Client: The target is the co-chaperone protein HscB homolog from Chromatiales: MDFKQNYFELFGLPEAFELDLKLLSARYQELQKTFHPDRFASASERERRISLQQAAQVNAAFQTLKDPLARARYLLELRGAVTNDEATTIRDPEFLEQQMGLREELAEIKLGDDPMAALMRFMKQLDQRVKDCVEQLKQDFARGDEAALLRAQTAVHQLQFLYRLRQEAEALEEALI

The starting minibinder is: MSDRIKLIFKIRQLIKEVYLSDMEFVEDFFRVYIGVEDEETVIEMFETGEANGLIWKLGEKMTNEELEELLKELQ

In silico complex, binder last:
């Protein structure tokens, strides 16, 4: 009997990119109470191990579904799509040029007159680009055909770059403190 | 100057840490300090990343004393 639920089933949510995140939060909190240590104080060692494994799965599922990038990658996996990071990298030359330009802009911020103000403007630009990618993912998963899932894979790669760049921007922000 | 930036950064990180895991707290923060009363709007702001900028803007308008008091409440 293989009853491994996918993460959407675990929370009783539809398998979709657009989620009711308030409902996700409520379902997560409810499941957290289910695996609270007090409920297993008098349980057998085996029951405690199973409970700990379930708690870890609930947390992993929550961390995946709450984040648009992780959620999109998970949905692609469920739909049988795979990322071709290794062998065949499909590169949009315009996107690659944008990547280089954004990295250069970030690198030059600490050299300017007011690095924190420039960094805040840069991060606002990143937020808009993340929003655009998320909107593209909403449209692609709503269509769900083969062409749309290929576009979703591309949007996931773009979003992944933006997340890495945001992490770099946040590291610079911390260094400016 | 440096203390101010540290205070704003800390406040933002604390709110981000509890996003979705303690939404009552996050929604109360946005209602009281940002003026956003709609729960769905708060969630949309976090999903797009807009929430970070709003917290930063709040910090730019507050005095160091107000930022210290806010940080104390959040901890």

Consultant: All the structures and binding effects here are computed, so however plausible, they remain unmeasured predictions.

Client: What does R12M+Y19R+E47A do to the binder?

Consultant: It gives a poorer predicted binder, so the starting sequence remains the working design. In helix 1, Arg12 forms a salt bridge with target Glu173 and Tyr19 grazes target Leu21 and Lys66. Glu47, in helix 3, rests against target Leu21 and Pro68. The variant has no reliable pose, and no single substitution can be blamed.

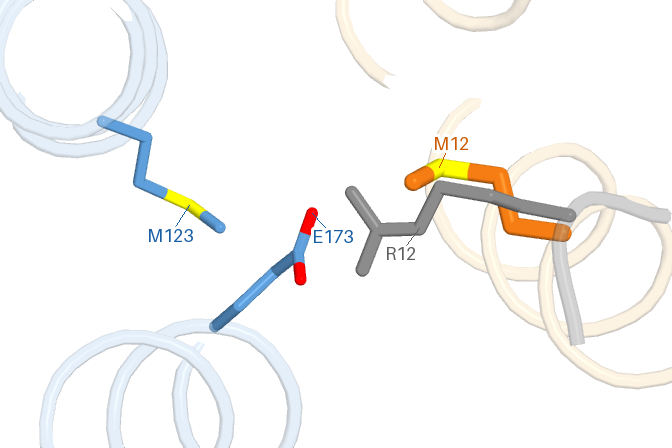
R12M near target Met123 and Glu173, with the variant laid onto the earlier pose, the old side chain gray, the new one orange and target residues blue. Here and below, any dashes link polar atoms that lie close in one sampled model; the description keeps to bonds found in a majority of the models.

Client: What about E39M, in helix 3?

Consultant: That is predicted to be deleterious and is dropped. Binder Glu39 pairs with target Lys22, whereas with methionine the model finds no convincing placement. Losing the negative charge beside that lysine is the likely cause.

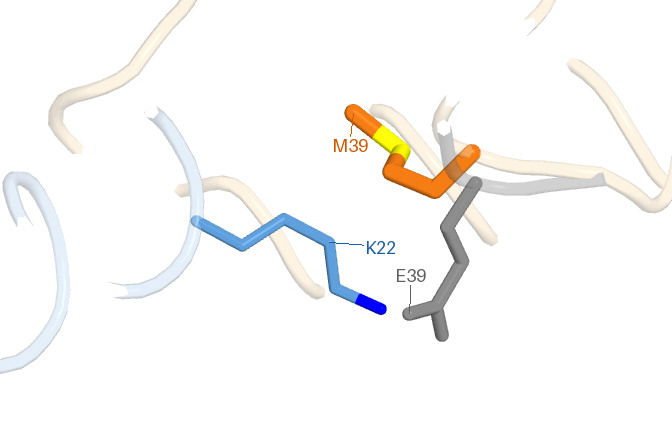
E39M beside target Lys22.

Client: And M1S?

Consultant: It is predicted to be neutral, so the working design stands. Neither methionine nor serine makes lasting target contact from the binder's N-terminal loop.

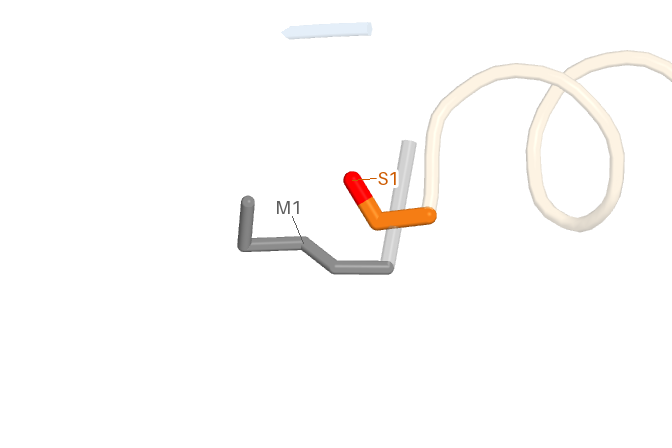
M1S, with no target residue near enough to draw.

Client: How does F9L+Y19R+E27G fare?

Consultant: This design is a poorer predicted binder and is set aside. Binder Phe9, in helix 1, lies against target Glu173 and Ile177, Tyr19 makes only glancing contact, and Glu27, in helix 2, pairs with target Lys22. No dependable pose remains. Glycine may loosen helix 2, but the effects cannot be separated.

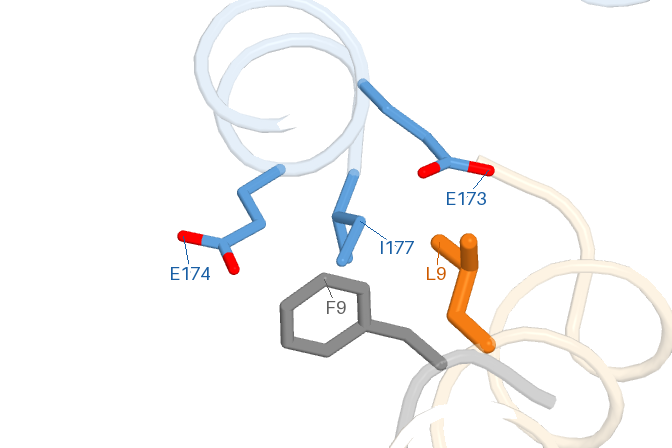
F9L near target Glu173, Glu174 and Ile177.

Client: What happens with F9A+R12N+E39D?

Consultant: The predicted effect is neutral, and nothing carries forward. Binder Ala9 and Asn12 give up the contacts around target Glu173, suggesting these are dispensable here. Asp39 keeps the salt bridge to target Lys22, though binder Glu27 loses its own, and binder Leu20 settles against target Ser25.

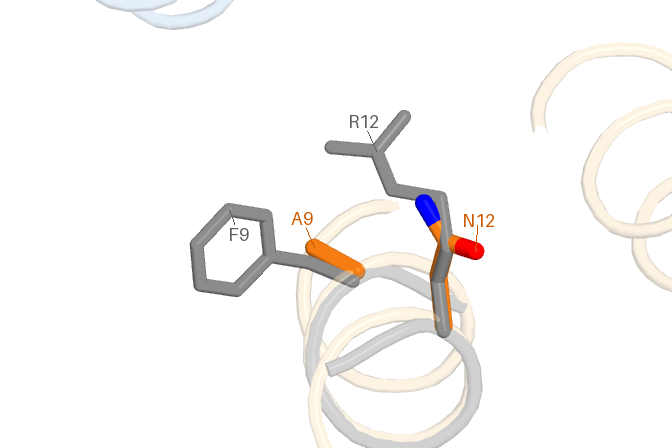
F9A+R12N, with the old binder laid onto the new pose and no target residue near enough to draw.

Client: And S21A, in helix 1?

Consultant: Predicted binding is about the same, so serine stays. Binder residue 21 hydrogen-bonds to target Gln29 through its backbone, which alanine does too. New packing, of Ala21 on target Phe62 and binder Leu20 on target Ser25, may be offset by binder Glu27 losing its salt bridge.

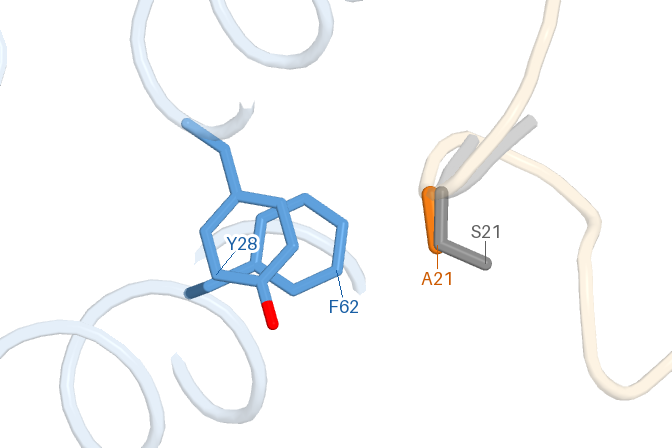
S21A near target Tyr28 and Phe62.

Client: What comes of K6W+R12H+E47M?

Consultant: The combination is predicted to be deleterious and is discarded. It replaces binder Lys6, which leans from helix 1 onto target Ile177, along with the charged Arg12 and Glu47. The resulting pose is too uncertain to show which change matters.

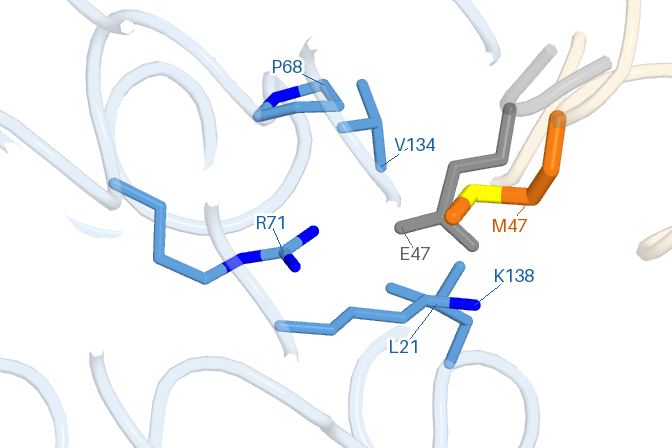
E47M among target Leu21, Pro68, Arg71, Val134 and Lys138.

Client: How about R12P+K16S+E50K?

Consultant: We get a poorer predicted binder and keep the working design. Binder Arg12 and Lys16, both in helix 1, pair with target Glu173 and Glu170, while Glu50, in helix 4, brushes target Asp127. The variant cannot be placed reliably. Proline may disrupt helix 1, though it is not tested alone.

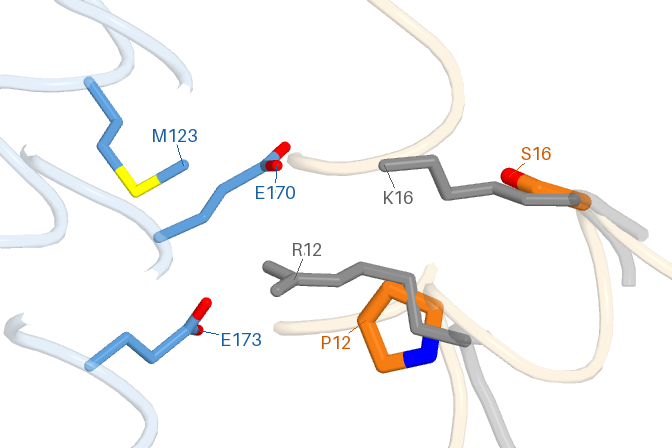
R12P+K16S near target Met123, Glu170 and Glu173, with the variant laid onto the earlier pose.

Client: What does E27D do?

Consultant: It yields a better predicted binder, which becomes the working design. The shorter acid keeps the salt bridge to target Lys22, and binder Met23 now packs against that lysine. The backbone of binder Thr48 hydrogen-bonds to target Arg166. However, binder Lys16 loses target Glu170, and binder Lys57 approaches the like-charged target Lys124. The benefit may come from a subtle reseating.

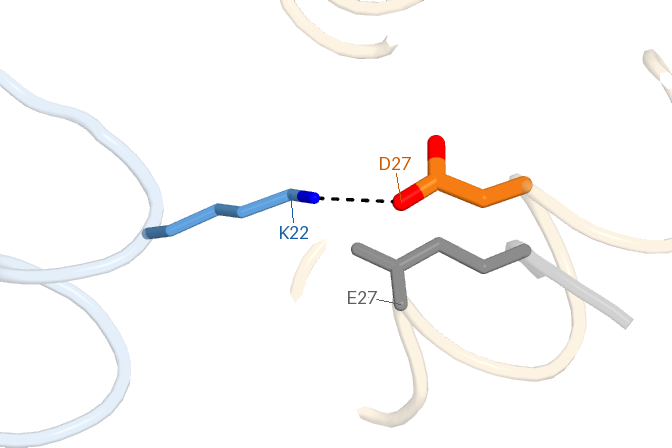
E27D beside target Lys22.

Client: And F9Y on top of that?

Consultant: F9Y is predicted to be beneficial and joins the working design. Both rings pack against target Ile177, so the contacts do not explain the gain. Tyrosine's hydroxyl might suit the acidic surroundings.

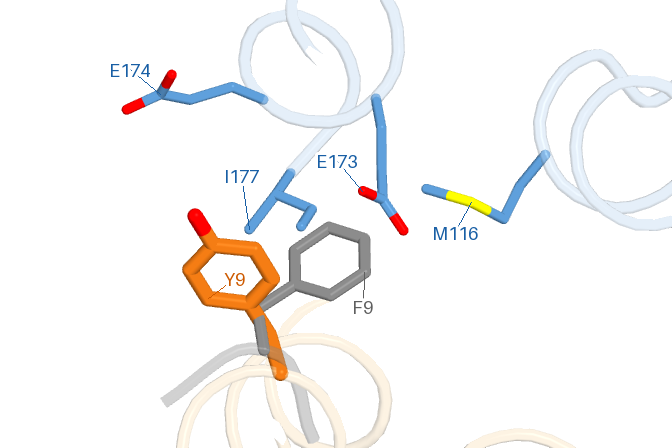
F9Y near target Met116, Glu173, Glu174 and Ile177.

Client: What about Y19F+E39V?

Consultant: That is a far poorer predicted binder, and it is dropped. Phe19 loses the light touch on target Leu21, and Val39 packs against target Lys22 without a salt bridge. The pose shifts: binder Met23 and Asp27 lose Lys22, and binder Glu44 loses target Lys138, despite new contacts from binder Lys16 and Leu20. As with E39M, the missing charge is suspect, though Y19F may contribute.

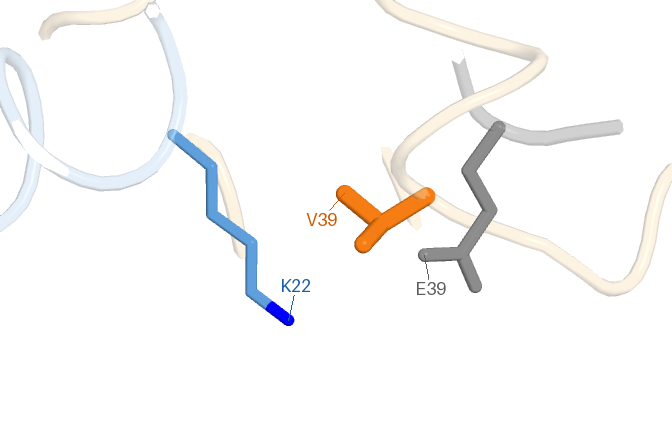
E39V beside target Lys22.

Client: How does S2N fare?

Consultant: It is neutral in the predictions and is not kept. Neither residue engages the target steadily from this loop, although binder Tyr9 picks up a hydrogen bond to target Glu174.

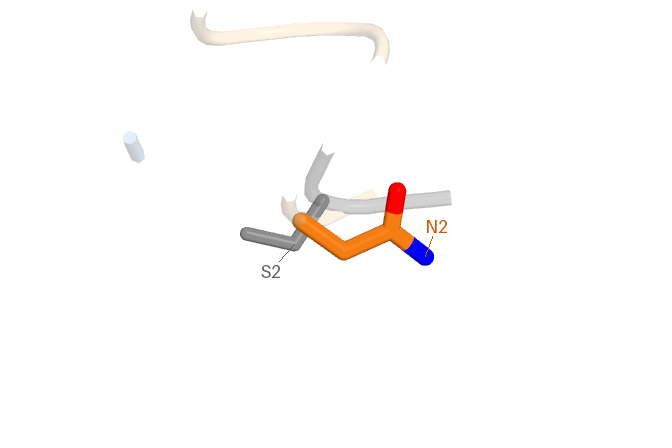
S2N, with no target residue near enough to draw.

Client: What happens with I5Y+D27F?

Consultant: The pair makes a better predicted binder, and both carry forward. In helix 1, Ile5 touches target Met116 and Ile177, while Tyr5 keeps only Met116. Phe27 trades the salt bridge for packing on target Lys22, plausibly along its hydrocarbon stem. Binder Tyr9 and Lys16 bond to target Glu174 and Glu170, binder Leu20 moves from target Leu21 to Phe62, and binder Ile43 loses Lys22. Neither substitution can be credited alone.

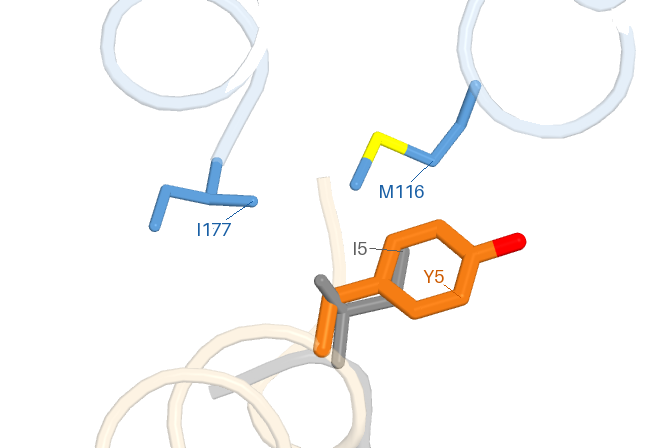
I5Y near target Met116 and Ile177.

Client: And E39D in this background?

Consultant: The prediction is neutral, so Glu39 stays. Aspartate preserves the salt bridge to target Lys22 and also packs against it, while binder Glu24 loses its pairing with that lysine. Charge seems to matter more than length at position 39.

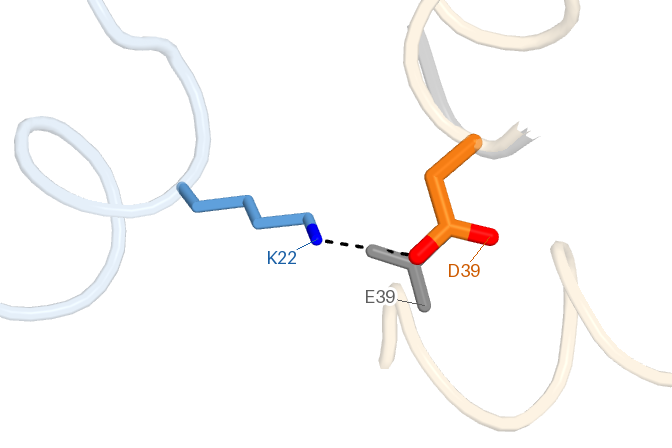
E39D beside target Lys22.

Client: What does L20F+E50Q+K57D do?

Consultant: Together they are predicted to be beneficial, giving a new working design. Phe20, in helix 1, keeps leucine's packing on target Phe62 and Lys66, and its backbone bonds to target Gln29 as well as Ser25. Where Glu50 only brushes target Asp127, uncharged Gln50 packs against it and hydrogen-bonds to its backbone. In helix 4, Asp57 turns a like-charge encounter with target Lys124 into a salt bridge. Binder Met1, Ile43 and Thr48 add packing, while Lys16 loses its bridge. Relieved repulsion probably helps, but the shares are unknown.

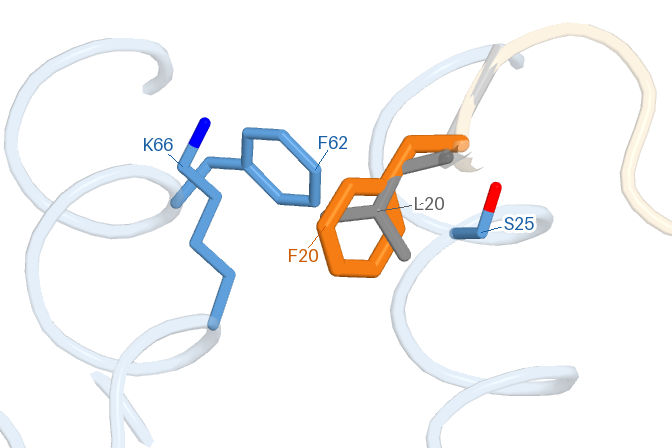
L20F near target Ser25, Phe62 and Lys66.

Client: And Y9L+W56V+D57Q?

Consultant: This is a poorer predicted binder, so the working design holds. Leu9 still packs on target Glu173 and Ile177 but cannot hydrogen-bond to Glu174. Trp56, in helix 4, covers target Met116 and Met120, whereas the small Val56 scarcely reaches Met120. Gln57 forfeits the salt bridge to target Lys124, and binder Ile43 and Gln50 also lose contacts. Any of these losses could contribute.

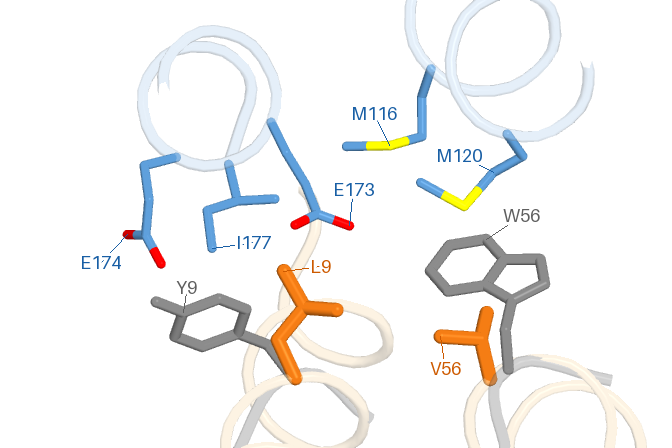
Y9L+W56V near target Met116, Met120, Glu173, Glu174 and Ile177.

Client: Which design is best overall?

Consultant: The one carrying I5Y+F9Y+L20F+E27F+E50Q+K57D, a far better predicted binder than the start, with a confidently modelled interface: MSDRYKLIYKIRQLIKEVYFSDMEFVFDFFRVYIGVEDEETVIEMFETGQANGLIWDLGEKMTNEELEELLKELQ

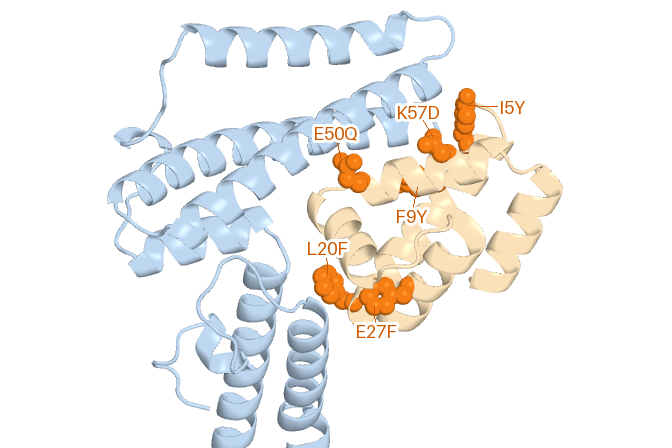
The final complex, with the target pale blue, the binder pale orange and side chains that differ from the start as orange spheres.

Client: So what does this target want from a binder?

Consultant: The predictions favor an acid at binder position 39, facing target Lys22, with Met23, Phe27 and Ile43 packing around that lysine. They favor aromatic side chains on the target's nonpolar patches: binder Tyr9 by Ile177, Tyr5 and Trp56 by Met116, and Phe20 by Phe62. In helix 4, they favor glutamine at 50 facing target Asp127 and aspartate at 57 facing target Lys124. Of these preferences, only those at 9 and 39 are tested singly.

The predictions disfavor uncharged residues at 39. On the weaker evidence of combined substitutions, they also argue against proline or glycine within helices, arginine at 19, shrinking Trp56, and replacing Glu47, which pairs with target Arg71 in the final model.